# Substitutions in a minibinder against a bacterial 8-oxo-dGTP diphosphatase

The target is a bacterial 8-oxo-dGTP diphosphatase.

Target sequence: MKENISVVAGMLYKKGKFLIGRRLPDDLGGGYWEFPGGKREEKESSEHCLIRELNEELGIVVESFSFFTSYDYEHPDKIYDLCFYLVTGYKGSIIMNAHDKLEWVSIDDMKNYKLLPGESPLMKKLNEENFK

Starting minibinder: QPERTYRFPREGAQLLVDFAEEAFRRLGGNDRAARRALARMREKAKGDVVTFTASEMELMRRIRREARR

A model of the two together, with the target as the first chain:
């Protein structure tokens, strides 16, 4: 029986680039790059989760965001329900509470980064829209 | 190993404490130890650069999760 895990992530977008972070080396998937986010708590809305996780991980207060896409990603022992928001406005200076490196990366340069496998469908959609 | 710490600018720290205080109110606000801890974290959040310990972060997370049960 597979565990079902809901994850919400924020795609901070500024001047043609998205913010990605490298997972800590001791964490599962360490060294892979990801859009910042985390597990949705029980009875938590995806919007509240977005604001909370970006606050915890990046220290920021999200002000402007919109739903972008969601999909399931099947892992051998888990099903990840992934939900992505486009974030275009926030207060505060970005800090690193959850990653060992943060970089602003254009869609074209994303191929130079080892992204989590579960983000491949997201990258396909981003390339198909006006984010390339 | 030293306890892990988390760093926030003022606005982010204030939002984090806001979430925990809202959850604490939903629980009825009767846990005196939690109330005192949250009051200390609120006072800390008035600073320009705020550092919370892993224990402080976990307390706020636990309160929030309990309020959602």
């Amino acid at each position: 029986m597979k565990e079902n895990i809901s994850v919400v992530a924020g795609m901070l977008y500024k001047k043609g680039k998205f913010l990605i972070g490298r997972r800590l080396p001791d964490d599962l998937g360490g060294g892979y790059w990801e859009f910042p986010g985390g597990k949705r708590e029980e009875k938590e809305s995806s919007e509240h989760c977005l604001i909370r996780e970006l606050n915890e991980e990046l220290g920021i207060v999200v002000e402007s965001f919109s739903f972008f896409t969601s999909y399931d990603y099947e892992h051998p022992d888990k099903i990840y329900d992934l939900c992505f928001y486009l974030v275009t406005g926030y207060k505060g200076s970005i800090i690193m509470n959850a990653h060992d490196k943060l970089e602003w990366v254009s869609i074209d340069d994303m191929k130079n980064y080892k992204l989590l496998p579960g983000e491949s469908p997201l990258m396909k959609k981003l390339n198909e829209e006006n984010f390339k | 190993q030293p306890e892990r710490t988390y760093r926030f600018p003022r606005e982010g720290a204030q939002l984090l404490v806001d979430f925990a205080e809202e959850a604490f109110r939903r629980l009825g606000g009767n846990d005196r130890a939690a109330r005192r801890a949250l009051a200390r974290m609120r006072e800390k959040a008035k600073g320009d650069v705020v550092t919370f310990t892993a224990s402080e972060m976990e307390l706020m997370r636990r309160i929030r999760r309990e309020a959602r049960r």

None of these binders has been made or assayed; all structures and binding effects are predictions.

## R to M at position 7

Under R to M at position 7, binding to the target is predicted to be far worse than for the template, meaning the best design so far, here the starting sequence. The binder's R7 lies in the first strand and hydrogen-bonds through its backbone to the target's N97. Methionine has the same backbone groups, yet this design cannot be placed reliably on the target. The contact alone does not explain such a loss, so we keep R7 without knowing what its side chain contributes.

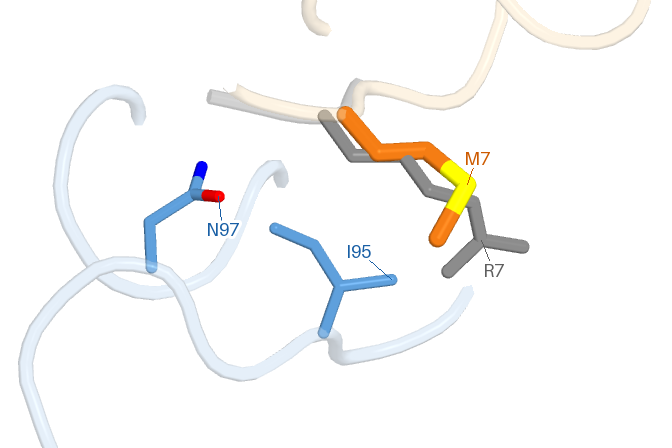
R to M at binder position 7, with the old side chain in gray, the new one in orange and the target's I95 and N97 in blue. Here and below, any dashes link polar atoms that lie close in one sampled model; the discussion ignores those that don't recur across predictions.

## P to T at position 9, F to R at 19, R to E at 35 and M to R at 57

Carrying these four substitutions, the binder forms an interaction that is predicted to be much weaker than the template's. In the template, P9 rests against the target's G59, and F19, in the first helix, lies on the target's H48, I51 and R52. The binder's M57 only grazes the target's E56, and its R35 has no lasting contact.

No dependable binding mode emerges. An arginine at 19 would bring positive charge close to the target's R52, a plausible liability, but we cannot single it out from the other changes.

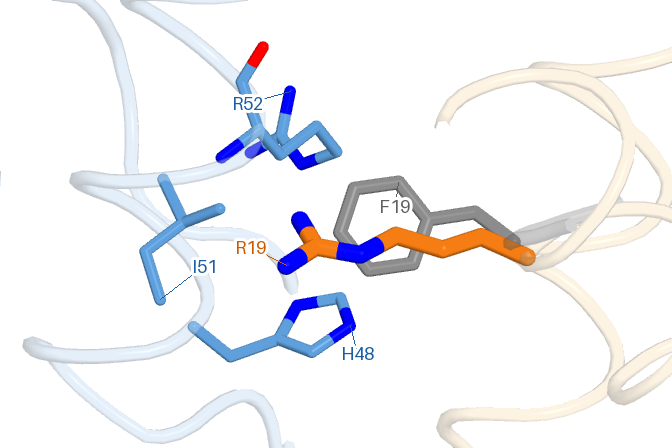
F to R at binder position 19, overlaid on the earlier design's pose beside the target's H48, I51 and R52.

## R to Y at position 7

Computationally, the binder carrying R to Y at position 7 binds very unfavorably compared with the template. Tyrosine, like methionine, could in principle keep the backbone hydrogen bond to the target's N97, but again the placement is uncertain. Both replacements remove a positive charge, so arginine may help through longer-range electrostatics or by supporting the binder's own strand.

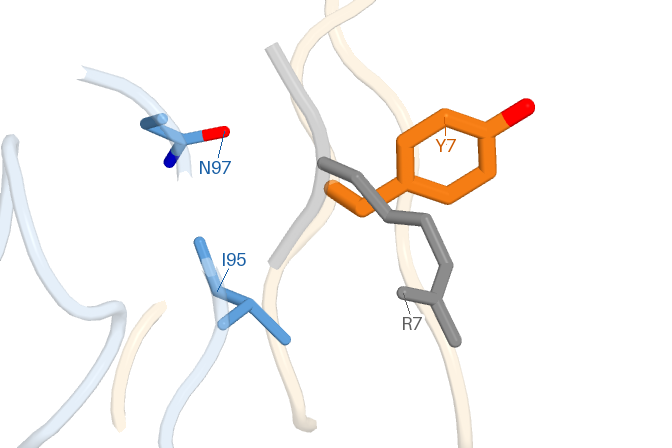
R to Y at binder position 7, with the target's I95 and N97.

## R to W at position 4

Under R to W at position 4, predicted binding is far worse. R4 sits in the loop before the binder's first strand and hydrogen-bonds to the backbone of the target's N97. Arginine is a long, flexible donor, well suited to reaching a backbone carbonyl. Tryptophan carries its donor on a rigid ring and probably cannot do the same job; the model finds no convincing complex.

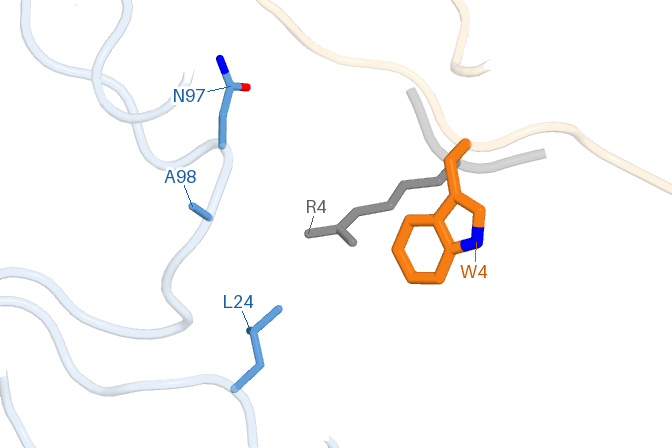
R to W at binder position 4, with the target's L24, N97 and A98.

## R to Y at position 64

Carrying R to Y at position 64, the binder is expected to interact much more weakly than the template does. R64, in the third helix, forms salt bridges with the target's E41 and E56 while lying against the target's R52. Tyrosine would relieve that closeness of like charges, but it cannot form the salt bridges, and the design loses any well-defined position on the target. I infer that pairing with the glutamates outweighs the repulsion.

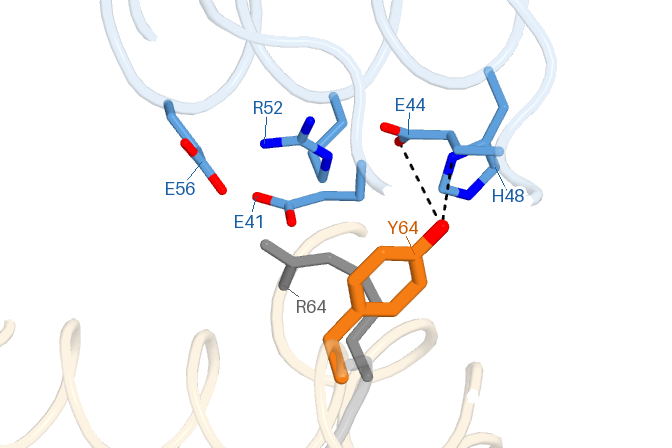
R to Y at binder position 64, among the target's E41, E44, H48, R52 and E56.

## Y to W at position 6

Computationally, the binder carrying Y to W at position 6 binds favorably compared with the template. Y6, in the first strand, packs against the target's N97, and W6 keeps the same partner. The larger indole probably covers the flat asparagine amide and its surroundings more fully, so the gain may come from improving an existing contact. This design becomes the template.

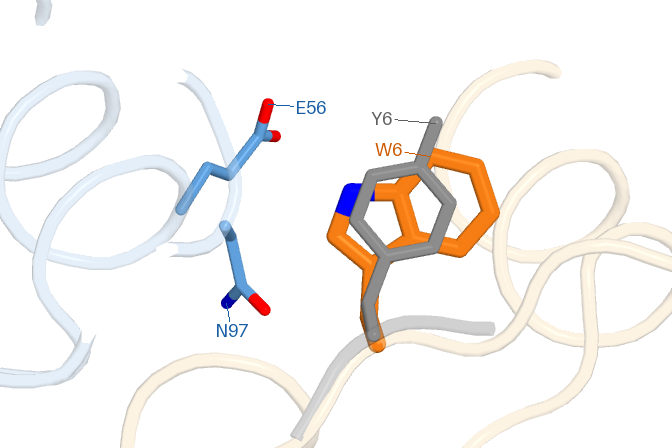
Y to W at binder position 6, with the target's E56 and N97.

## R to E at position 4

Under R to E at position 4, the modelled binding is far worse than that of the new template. The binder's hydrogen bond to the backbone of the target's N97 depends on R4, and a carboxylate has no hydrogen to offer a carbonyl. As with tryptophan, no trustworthy arrangement of the two proteins appears. Together these results suggest that the position needs a donor with arginine's reach, and perhaps its charge.

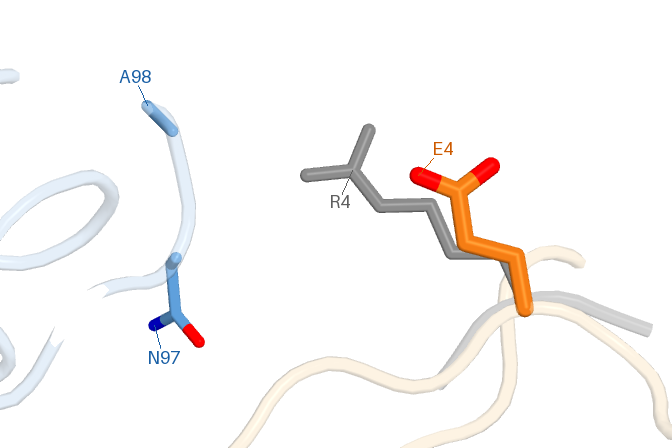
R to E at binder position 4, with the target's N97 and A98.

## P to S at position 9

Carrying P to S at position 9, the binder forms a predicted interaction far weaker than the template's. P9, in the first strand, sets its ring against the target's G59, where the absence of a side chain allows a close approach. Serine is smaller, polar and more flexible, and with it the docking becomes unreliable. Proline likely supplies both nonpolar surface and backbone restraint, which would also fit the earlier design containing T9.

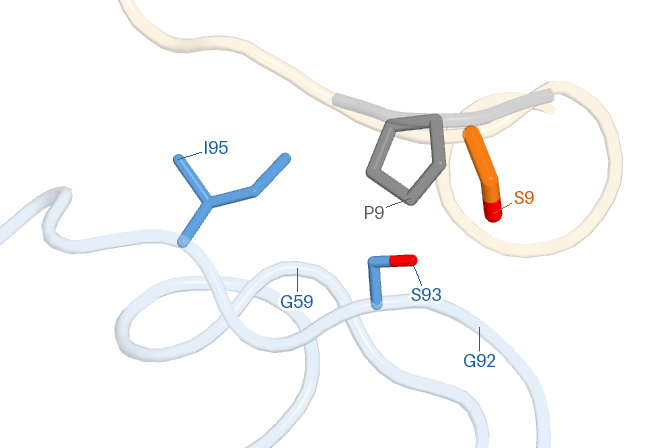
P to S at binder position 9, with the target's G59, G92, S93 and I95.

## R to M at position 65

Computationally, the binder carrying R to M at position 65 binds unfavorably compared with the template. R65, in the third helix, both packs against the target's E41 and forms a salt bridge with it. Methionine preserves only the packing.

The neighbors change too. The binder's R61 loses its salt bridge with the target's E56, and R68 gives up its hydrogen bond to the target's H48 while gaining a backbone hydrogen bond to K43. The charge at 65 seems to help seat the whole helix, so R65 stays.

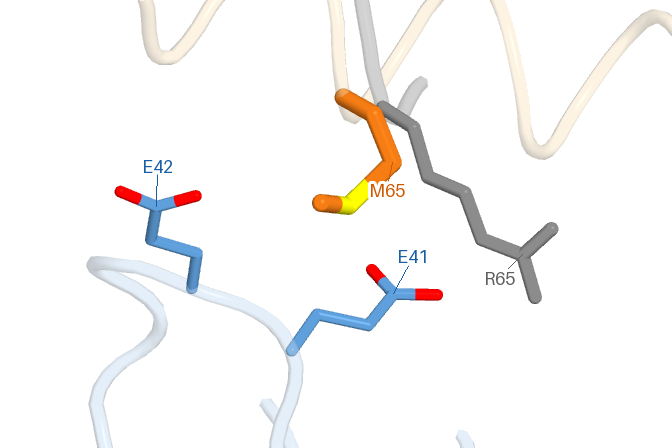
R to M at binder position 65, with the target's E41 and E42.

## R to E at position 4, F to N at 19, R to K at 61 and R to Y at 69

Under these four substitutions, binding is predicted to be far worse. They replace the binder residues that hydrogen-bond to the target's N97 (R4), cover its H48, I51 and R52 (F19), pair with its E56 (R61) and brush its K43 (R69). No clear binding geometry survives. Since E4 alone already causes a comparable loss, we learn little about the other three.

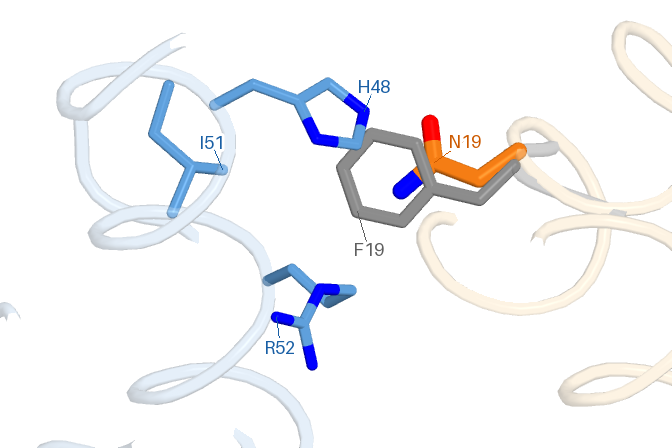
F to N at binder position 19, overlaid on the earlier design's pose beside the target's H48, I51 and R52.

## R to Y at position 7, alongside W6

Carrying R to Y at position 7 on the present template, the binder forms an interaction that is computed to be weaker. This time the complex holds together, and Y7 keeps the backbone hydrogen bond to the target's N97. The contact that disappears is elsewhere: a salt bridge between the binder's R68 and the target's E44. The milder penalty suggests that W6 makes the interface more tolerant, though the local contacts still do not explain the preference for arginine.

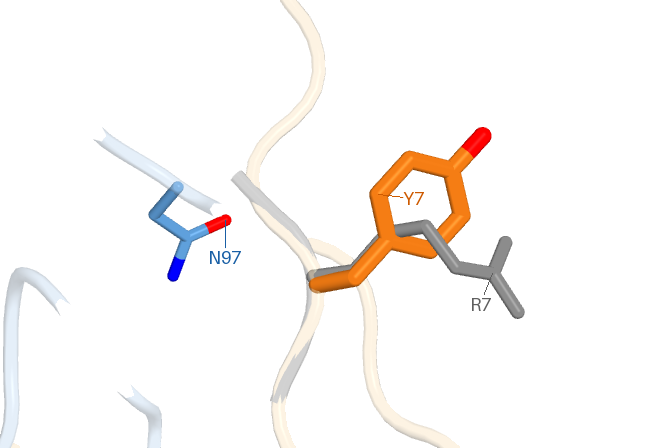
R to Y at binder position 7, with the target's N97.

## R to D at position 68

Computationally, the binder carrying R to D at position 68 binds less favorably than the template. At the end of the third helix, R68 forms salt bridges with the target's E41 and E44, packs along K43 and E44, and hydrogen-bonds to H48, although it also sits near the target's R52.

Aspartate loses those side-chain interactions and places a negative charge near E44. The binder's D68 and R69 make backbone hydrogen bonds with the target's K43, but these apparently cannot compensate for reversing the charge beside an acidic loop.

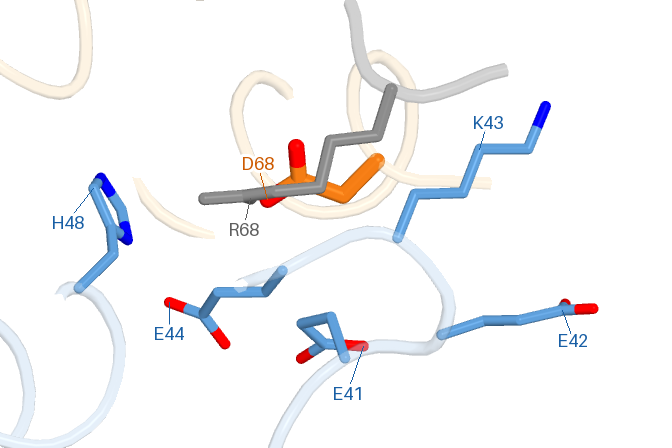
R to D at binder position 68, with the target's E41, E42, K43, E44 and H48.

## E to D at position 11

Under E to D at position 11, predicted binding is essentially unaffected. E11, in the first helix, only skims the target's V61 and G92, while the shorter D11 packs against the target's K91. The charge is conserved and the position looks peripheral, which may be why the change of neighbors matters so little. The template keeps E11.

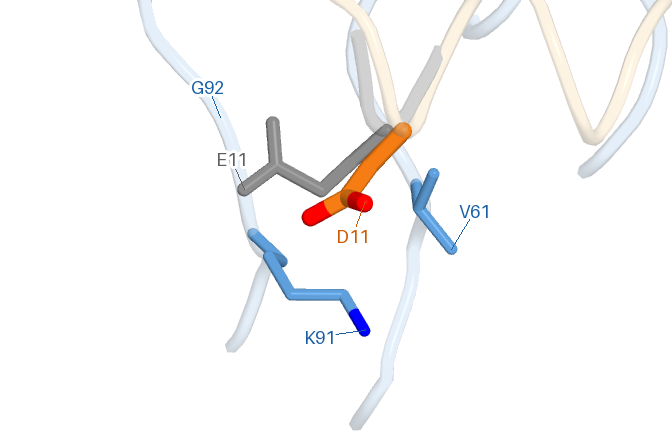
E to D at binder position 11, with the target's V61, K91 and G92.

## W to Y at position 6, L to A at 15, G to D at 29 and A to E at 33

Carrying these four substitutions, the binder is predicted to interact far more weakly than the template. Position 6 returns to the less favored tyrosine against the target's N97, and alanine removes most of the L15 side chain that lies on the target's N55 and V61. The binder's G29 and A33 make no persistent contact.

The complex is no longer well defined. The starting design docks with Y6, so the reversion is unlikely to be the whole cause. Lost packing at 15 is a reasonable suspect, but the new acidic residues could also disturb the fold.

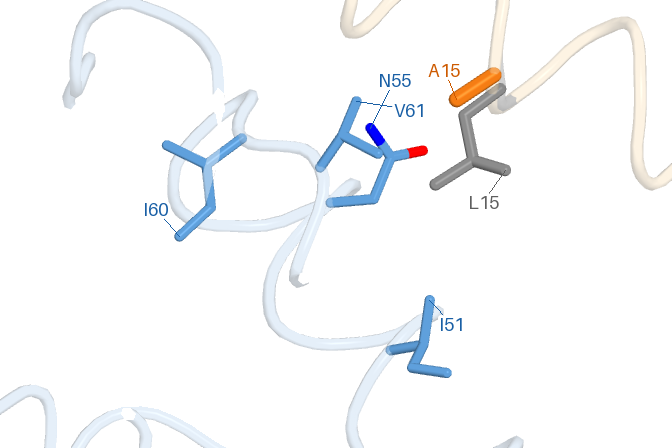
L to A at binder position 15, with the target's I51, N55, I60 and V61.

## F to M at position 19

Computationally, the binder carrying F to M at position 19 binds favorably compared with the template. Where F19 packs against the target's H48, I51 and R52, M19 makes only light contact with H48, R52 and N55. The binder's R68 gains packing against the target's E41 but loses its hydrogen bond to H48, and R64 loses its salt bridge with E41.

These contacts do not readily account for an improvement. Perhaps a flexible nonpolar chain fits against the target helix more easily than a rigid ring. M19 joins W6 in the template.

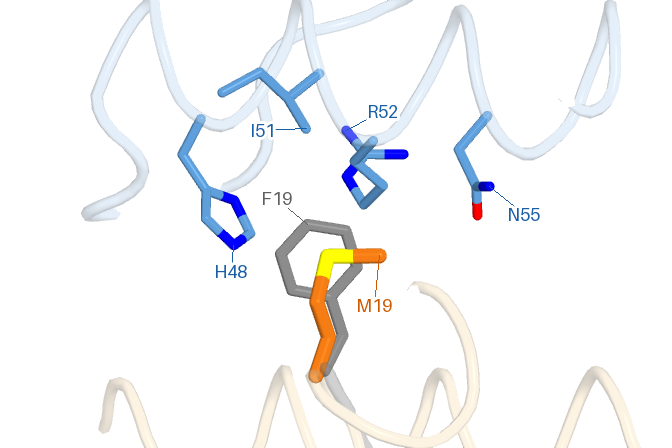
F to M at binder position 19, with the target's H48, I51, R52 and N55.

## N to D at position 30, M to Q at 41, V to I at 49 and L to E at 59

Under these four substitutions, binding to the target is predicted to be better. In the binder, position 30 lies in a loop, 41 in the second helix, 49 in the second strand and 59 in the third helix. None touches the target consistently before or after, so the effect is presumably indirect, through the fold or the more polar, more acidic surface. No one substitution can take the credit, and all four are carried forward.

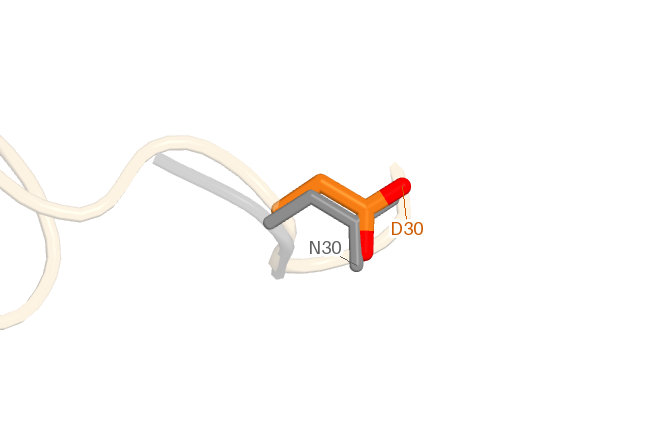
N to D at binder position 30, with no target residue near enough to be drawn.

## The resulting design and what the target favors

The best design overall combines W6, M19, D30, Q41, I49 and E59. Its interface is modelled with confidence, and its predicted binding is far better than that of the starting sequence.

Final sequence: QPERTWRFPREGAQLLVDMAEEAFRRLGGDDRAARRALARQREKAKGDIVTFTASEMEEMRRIRREARR

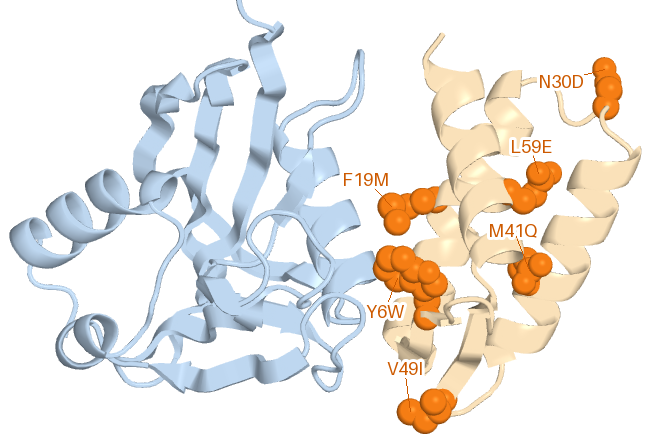
The final complex, with the target in pale blue, the binder in pale orange and the side chains that differ from the start as orange spheres.

Around the target's N97, the predictions favor arginine at binder position 4 to reach the backbone, a large aromatic at 6, and arginine at 7, even though that residue bonds through its own backbone. In this complex W6 also packs against the target's E56. Proline is preferred at 9, against the target's G59 and I95.

Along the target's helix and the residues just beyond it, the favored design offers mostly nonpolar side chains: F8 against N55, E56 and G59, L15 against N55 and V61, and M19 against R52. The binder's G12 adds a backbone hydrogen bond to the target's N55. Of these positions only 19 is varied alone, and there methionine is favored over phenylalanine.

The target's acidic residues call for positive charge on the binder's third helix, with R61 and R64 pairing with E56, and R65 and R68 with E41. The predictions argue against removing the charge at 64 or 65, reversing it at 68, replacing R4 or R7, or exchanging P9 for a small polar residue. They leave room for either acidic residue at 11 and for changes away from the interface.